The starting design was an antibody Fv set against a DUF1902 domain-containing protein from Okeania sp. SIO3I5. All structures and binding effects here came from computation, not measurement.

Target: MAQQITCQVESFWDAEAKVWVATSADLPGLATEADTIEALSQKLREMIPELMVLNQIISSDYVGNIEFKLTSYRQEEIKVAS

Starting design: VH: EVQLQQSGPELVKPGASVKVSCKASGYRSRHFFMYWVKQSHGKSLEWIGYIFSVNGGKSYNQKFKGKATLTVDKSSSTAFMHLNSLTSEDSAVYYCARSDLDDFNLFDYWGQGTSVTVSS VL: DIVLTQSPASLAVSLGQRATISCKASQSLDVLSLVVLNWYQQKPGQPPKLLIYAASKLASAIPARFSGSGSGTDFTLNIHPVQEEDAATYYCQQYMGLQVTFGGGTKLEIK

This is the structural model for those sequences.
């Protein structure tokens, strides 16, 4: 039976900085930003395994799959004027 | 370019408290890790801990738990380190350091240092 | 805690020659393909300055006469050719387990 290791990642749109910011309560030290969700996801693929080793969640010789769930939040104001 | 400006030197008596500030300026990124490092005269560097500006998430070197408290004011891009119950062993230069968001524990930018002197 | 042992504690090197500084870790610093070992230079009255990260990668605006090598537990900083402005104390730093320690430092003097 394959072992499934999962990481939850939260992101939000920073309208002032015009970037998506990602963090994870599951992985202390995981933080990154990118212009698009796609670019953010690419960064996360590289960073998550390293942070998992650094947090001692997996060993440096781990072989297997890692799943991450990216939940993204964006809030905007629309002004309707005459 | 990022610049880190620390508050001025402190001369205090044993048992007092001090609050050191570190203001980031010169660059538009408002999401950062701020690290704090102690250097006693003639000695090596000791990591105190970090604070993350986005959510106030923090981690301490066990040696400094109870001695140091890290906070951040996101709106002013200023991080703070509070040292309590000061003794002569707390006399040192204290640095703040910051990394680019992707480069956890890579101390690219350093403040000028804040000298804390505890004398009876 | 991971102990970083630097050697020598001090060295004096003639202008233009090679300075070699060792840092040995009490545990491996390999994190997959990442090596969590950095080098800093500190001149008196100044904060440390990042020289090398990931054991061998040159930090921005650092001259190519600085180089780093090593993996696992054994690391080396090389300065060649040594110049007068290189007189400083050099520190290695690791962050395995998200806990940072520094080496004891190596003071480089120019003969």
């Amino acid at each position: 039976m394959a072992q499934q290791i999962t990481c939850q990642v939260e992101s939000f749109w920073d309208a002032e900085a015009k970037v998506w910011v990602a963090t994870s309560a599951d992985l202390p030290g995981l933080a990154t930003e990118a212009d698009t969700i796609e670019a953010l996801s690419q960064k996360l693929r590289e960073m998550i395994p390293e942070l998992m080793v650094l947090n001692q969640i997996i060993s440096s010789d781990y072989v297997g799959n890692i799943e991450f769930k990216l939940t993204s939040y964006r809030q905007e104001e629309i002004k309707v004027a005459s | 370019e990022v610049q880190l400006q620390q508050s001025g030197p402190e001369l205090v008596k044993p048992g007092a408290s001090v609050k050191v500030s570190c203001k980031a300026s010169g660059y538009r990124s408002r999401h950062f890790f701020m690290y704090w490092v102690k250097q006693s005269h003639g000695k090596s560097l000791e990591w105190i801990g970090y604070i993350f500006s986005v959510n106030g998430g923090k981690s301490y070197n066990q040696k400094f738990k109870g001695k140091a408290t890290l906070t951040v004011d996101k709106s002013s891009s200023t991080a703070f380190m509070h040292l309590n119950s000061l003794t002569s062993e707390d006399s040192a230069v204290y640095y703040c350091a910051r990394s680019d968001l992707d480069d956890f524990n890579l101390f690219d930018y350093w403040g000028q240092g804040t000298s804390v002197t505890v004398s009876s | 805690d991971i102990v970083l042992t630097q050697s020598p504690a001090s060295l004096a090197v003639s202008l233009g020659q090679r300075a070699t500084i060792s840092c040995k870790a009490s545990q491996s610093l390999d994190v997959l393909s990442l090596v969590v070992l950095n080098w800093y230079q500190q001149k008196p009255g100044q904060p440390p300055k990042l020289l090398i990260y990931a054991a061998s990668k040159l930090a921005s605006a650092i001259p190519a006469r600085f180089s780093g090598s090593g993996s696992g537990t054994d690391f080396t900083l090389n300065i060649h050719p040594v110049q007068e402005e290189d007189a400083a104390t050099y520190y290695c730093q690791q962050y395995m387990g998200l806990q940072v320690t520094f080496g004891g430092g190596t003071k480089l003097e120019i003969k």

Binder residues carry H: (heavy) or L: (light), numbered sequentially along each chain, and target residues have no prefix. The heavy chain covered a strand surface including Phe12, Asp14, Val21 and Ala31, with H:Asp102 reaching to Lys43. The light chain lay along the helix bearing Glu50, Val53 and Leu54.

## Mutant 1

Swapped into the starting design, L:Asp30Glu and L:Tyr95Phe impaired predicted binding. Position 30 still only grazed Ser60, and the CDR-L3 ring still lay against Leu54 without its hydroxyl. The contacts did not explain the loss.

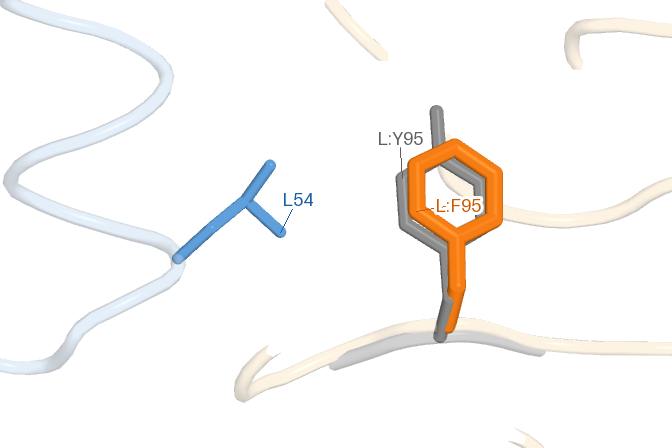
L:Tyr95Phe beside Leu54, with the old side chain gray, the new one orange and the target blue. Only one of the repeated predictions is pictured each time, with dashes for its possible hydrogen bonds; the discussion ignores those that don't recur across predictions.

## Mutant 2

My reading of the model was that H:Arg30Tyr with L:Val31Lys weakened binding. The tyrosine traded salt bridges to Asp14 and Glu16 for contact with Ala17. The lysine kept Val53 and reached Ser60 but left Glu50 and Leu54, perhaps suiting that partly greasy helix face less than valine.

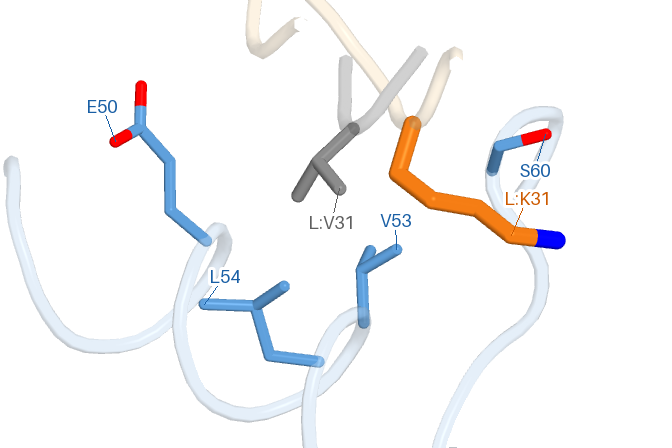
L:Val31Lys with Glu50, Val53, Leu54 and Ser60.

## Mutant 3

H:Val54Ala and H:Phe104Gly weakened predicted binding. The alanine lost Phe12 and only brushed Val21, while the glycine gave up the ring's contact with Gly29. Both removed nonpolar surface, a plausible cost.

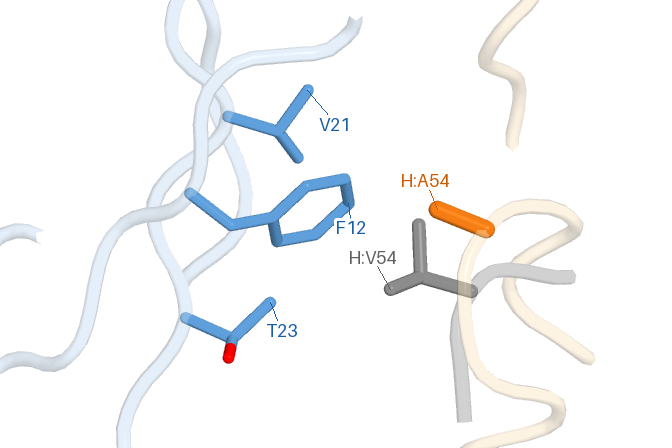
H:Val54Ala with Phe12, Val21 and Thr23.

## Mutant 4

Against the running best, H:Arg30Lys with L:Leu34Phe was predicted to bind better. The lysine dropped the arginine's salt bridges, so those were apparently dispensable. The phenylalanine leaned on Glu50 as leucine had, while the neighbouring L:Leu32 and L:Ser33 gained backbone hydrogen bonds to that glutamate. A better-seated CDR-L1 may have been the reason. Both mutations were kept.

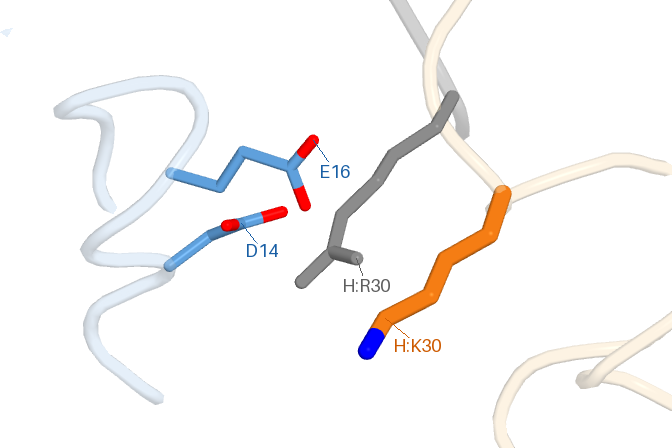
H:Arg30Lys with Asp14 and Glu16.

## Mutant 5

The computed effect of H:Asp102Asn, H:Phe104Ile and L:Gly97Pro was a large reduction in binding. The neutral asparagine swapped the Lys43 salt bridge for a hydrogen bond and lost Ala31 and Thr32. The isoleucine scarcely reached Gly29 or Leu51. Proline, which has no backbone NH, met Gln56 and lost the glycine's backbone hydrogen bond to Leu54. Any of these could have contributed.

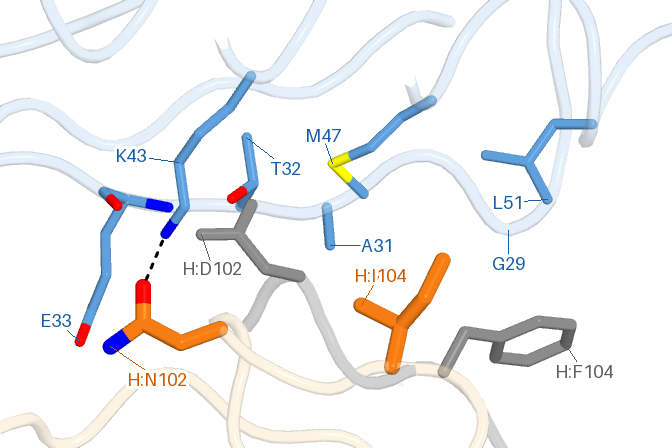
H:Asp102Asn and H:Phe104Ile near Gly29, Ala31, Thr32 and Lys43, with the old binder laid onto the new pose.

## Mutant 6

Introduced into the running best, H:Asp102Ser and L:Tyr95Lys severely impaired modelled binding. The short, uncharged serine held none of the aspartate's partners, including Lys43. The lysine nearly let go of Leu54, which the tyrosine ring had covered. Losing both a charge pair and a hydrophobic contact probably explained the drop.

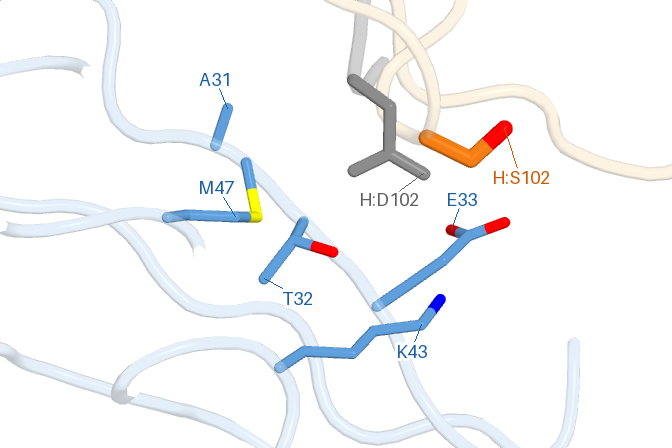
H:Asp102Ser with Ala31, Thr32 and Lys43.

## Mutant 7

Going by the prediction, H:His31Asn with L:Leu32Tyr weakened binding. The asparagine kept the Asp14 hydrogen bond but lost the ring's contacts with Phe12 and Val21. The tyrosine retained Pro49 and Val53 and bonded to the Tyr62 backbone, but both it and L:Ser33 lost hold of Glu50.

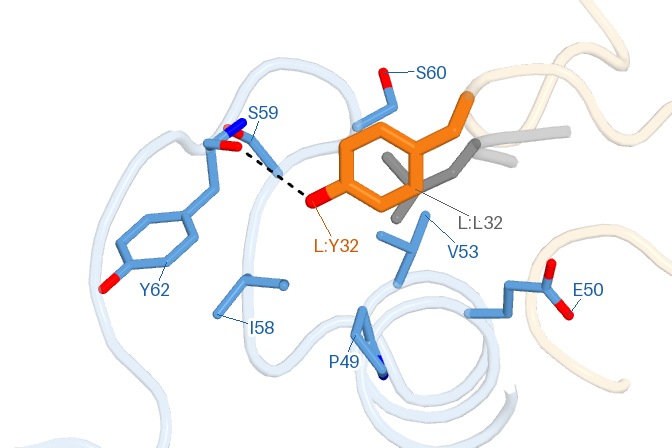
L:Leu32Tyr with Pro49, Glu50, Val53, Ser60 and Tyr62.

## Mutant 8

H:Tyr50Arg and H:Phe104Ser greatly weakened predicted binding. The tyrosine had only skimmed Pro28 and Gly29, and the phenylalanine had rested on Gly29. Neither replacement made steady contact, and the CDR-L1 backbone bonds to Glu50 also went. The two rings may have helped seat the surrounding loops.

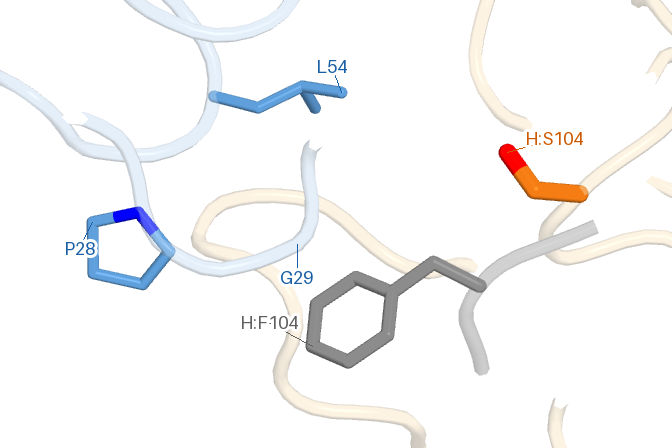
H:Phe104Ser with Pro28, Gly29 and Leu54.

## Mutant 9

Next to the running best, L:Phe34Val, L:Tyr95Arg and L:Gly97Arg were predicted to bind far worse. The valine all but lost Glu50. L:Arg95 formed a salt bridge with Glu50 and L:Arg97 bonded to Gln56, but both abandoned Leu54. The new polar contacts apparently could not make up for what was lost.

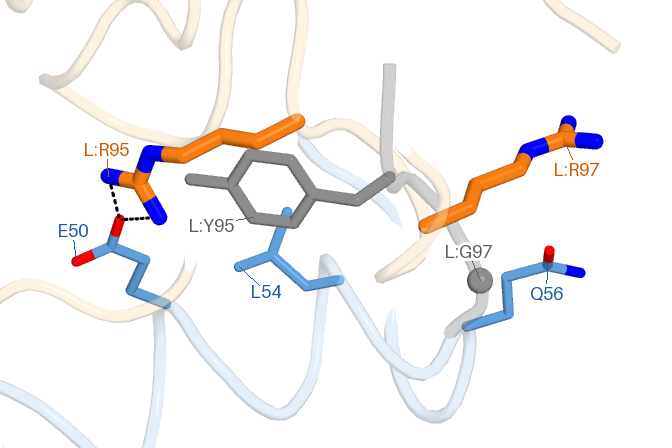
L:Gly97Arg and L:Tyr95Arg with Glu50, Leu54 and Gln56.

## Mutant 10

The effect of H:Phe104Tyr and L:Leu98Ile on modelled binding was a steep reduction. The tyrosine left Gly29 for Met47, Leu51 and Leu54, and hydrogen-bonded to Glu50. The isoleucine kept Asn55 but exchanged Pro28 for Leu54. Meanwhile L:Leu32 lost its Glu50 bond and H:His31 lost Phe12, suggesting that the new contacts disturbed the wider fit.

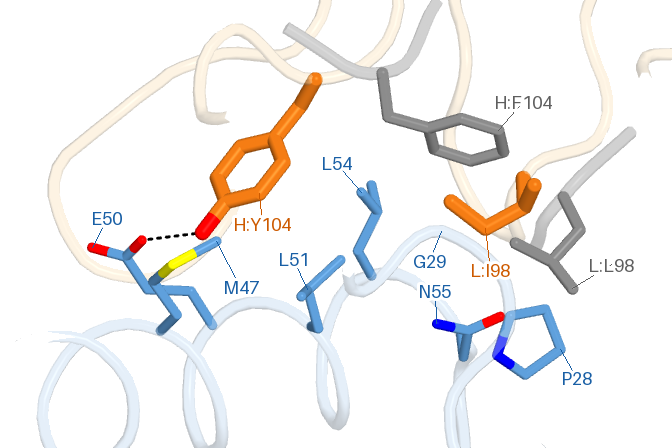
H:Phe104Tyr and L:Leu98Ile with Pro28, Gly29, Met47, Glu50, Leu51, Leu54 and Asn55.

## Mutant 11

Swapped into the running best, H:His31Tyr and H:Phe52Leu boosted predicted binding. The tyrosine preserved the Phe12 and Val21 contacts and the Asp14 hydrogen bond, and also lay against Asp14. The leucine kept Ala31 but released Thr23. Nearby, H:Lys30 gained a salt bridge to Asp14 and H:Val54 reached Val21, so the strand surface seemed better covered. Both mutations were carried forward.

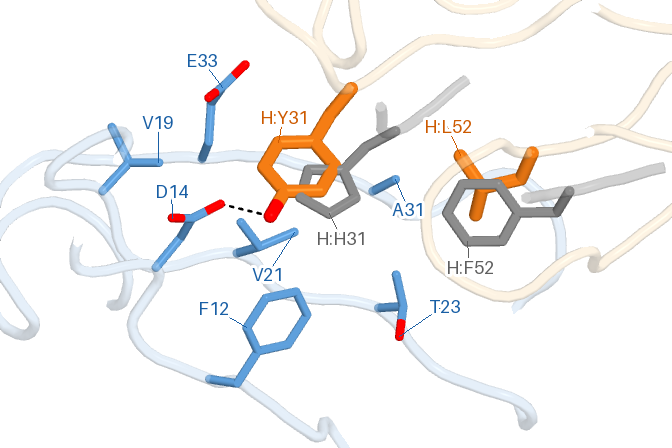
H:His31Tyr and H:Phe52Leu with Phe12, Asp14, Val21, Thr23 and Ala31.

## Mutant 12

I read the prediction for H:Arg28Thr, H:Phe33Trp and L:Leu98Ser as stronger binding. Position 28 had no steady contact either way. The tryptophan put a broader ring over the same Gly29 and Ala31, whose small size leaves room for a flat aromatic. The serine traded nonpolar contacts with Pro28, Leu54 and Asn55 for a hydrogen bond to Asn55, and H:Phe104 picked up Pro28. All three were kept, though their shares could not be separated.

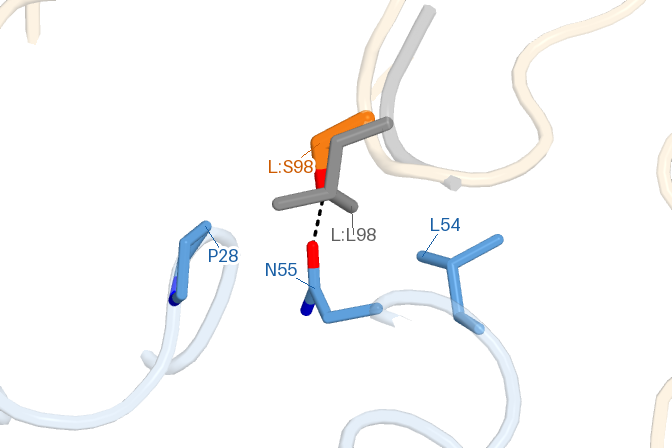
L:Leu98Ser with Pro28, Leu54 and Asn55.

## Mutant 13

H:Phe104Ile and L:Leu32Ile weakened computed binding. H:Ile104 touched Gly29 but no longer spanned Pro28 and Leu54. L:Ile32 kept its hold on the helix and lost Ser60. The beta-branched replacements seemed to lack the originals' reach.

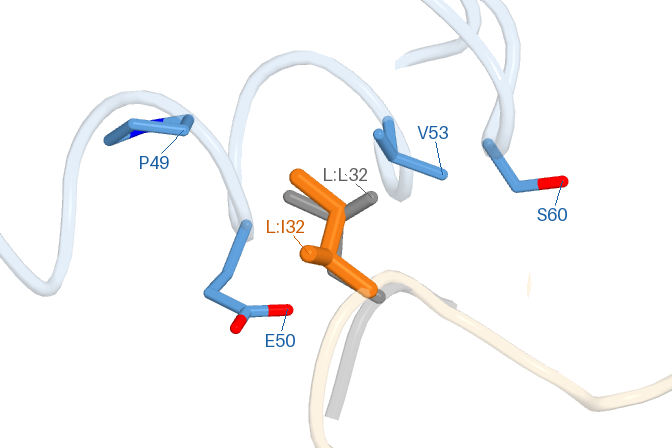
L:Leu32Ile with Pro49, Glu50, Val53 and Ser60.

## Mutant 14

Compared with the running best, H:Gly57Lys, L:Ser33Thr and L:Ser98Gly were predicted to be about equivalent. The lysine found the Ser24 backbone, and the threonine kept the Glu50 hydrogen bonds while adding nonpolar contact. The glycine lost Asn55, and H:Phe104 slipped off Pro28. Gains and losses may have cancelled, and none of the mutations was kept.

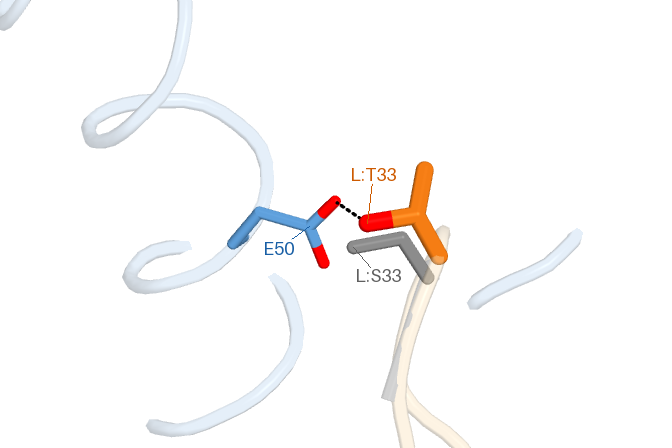
L:Ser33Thr with Glu50.

## Mutant 15

The predicted effect of H:Tyr31Trp and L:Phe34Tyr was roughly neutral. The tryptophan reproduced the contacts with Phe12, Asp14 and Val21, hydrogen bond included, and the tyrosine still leaned on Glu50. Both sites seemed to tolerate another large aromatic, and the running best stayed.

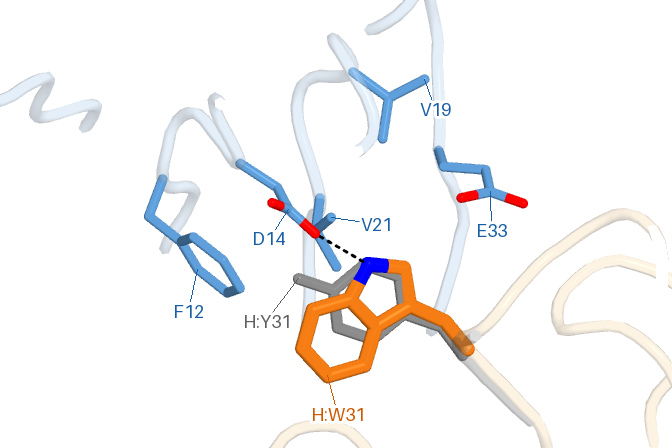
H:Tyr31Trp with Phe12, Asp14 and Val21.

## Mutant 16

Put into the running best, H:Lys30Arg, H:Tyr31His and H:Trp33Tyr impaired predicted binding. The arginine added a Glu16 salt bridge and touched Ala17. However, the histidine lost Phe12, and H:Tyr33 hydrogen-bonded to the Gly29 backbone instead of lying against it. Reduced aromatic coverage probably outweighed the extra charge pairing.

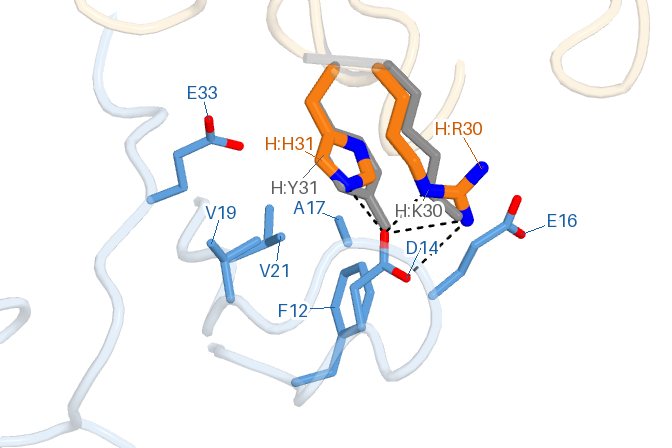
H:Tyr31His and H:Lys30Arg with Phe12, Asp14, Glu16, Ala17 and Val21.

## The overall best

Mutant 12 finished on top, with a confidently modelled interface and far better predicted binding than the start. It carried H:Arg28Thr, H:Arg30Lys, H:His31Tyr, H:Phe33Trp, H:Phe52Leu, L:Leu34Phe and L:Leu98Ser.

Final design: VH: EVQLQQSGPELVKPGASVKVSCKASGYTSKYFWMYWVKQSHGKSLEWIGYILSVNGGKSYNQKFKGKATLTVDKSSSTAFMHLNSLTSEDSAVYYCARSDLDDFNLFDYWGQGTSVTVSS VL: DIVLTQSPASLAVSLGQRATISCKASQSLDVLSFVVLNWYQQKPGQPPKLLIYAASKLASAIPARFSGSGSGTDFTLNIHPVQEEDAATYYCQQYMGSQVTFGGGTKLEIK

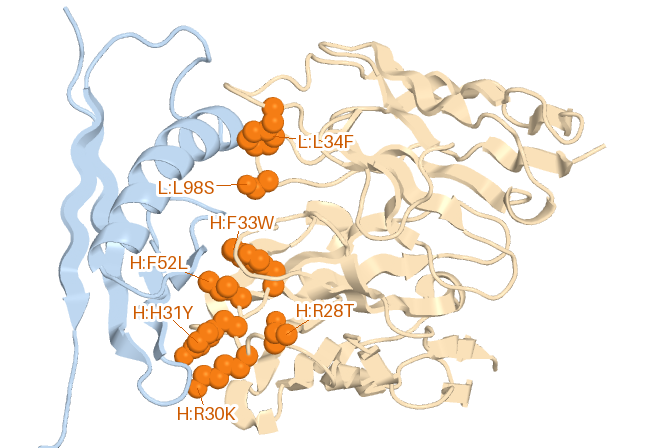
The final complex, with the target pale blue, the binder pale orange and side chains that differ from the start as orange spheres.

Since mutations always came in groups, individual preferences remain inferences. On the strand surface, the predictions favored a large, hydrogen-bonding aromatic at H:31 (tyrosine or tryptophan) over Phe12, Asp14 and Val21. They also favored tryptophan at H:33 over Gly29 and Ala31, with nonpolar H:Leu52 and H:Val54 alongside. In CDR-H3, they favored aspartate at H:102 for Lys43 and Thr32, and phenylalanine at H:104 spanning Pro28, Gly29 and Leu54. Every mutant that replaced either fared worse.

Along the helix, the predictions favored nonpolar L:Val31 and L:Leu32, a small hydroxyl side chain at L:33 and an aromatic at L:34, with the loop hydrogen-bonded to Glu50. Leu54 was best served by L:Tyr95 and the backbone of L:Gly97, while a small residue sufficed at L:98. The changes to avoid were shrinking the key rings, placing long positive side chains around Leu54, and adding salt bridges at the expense of close nonpolar fit.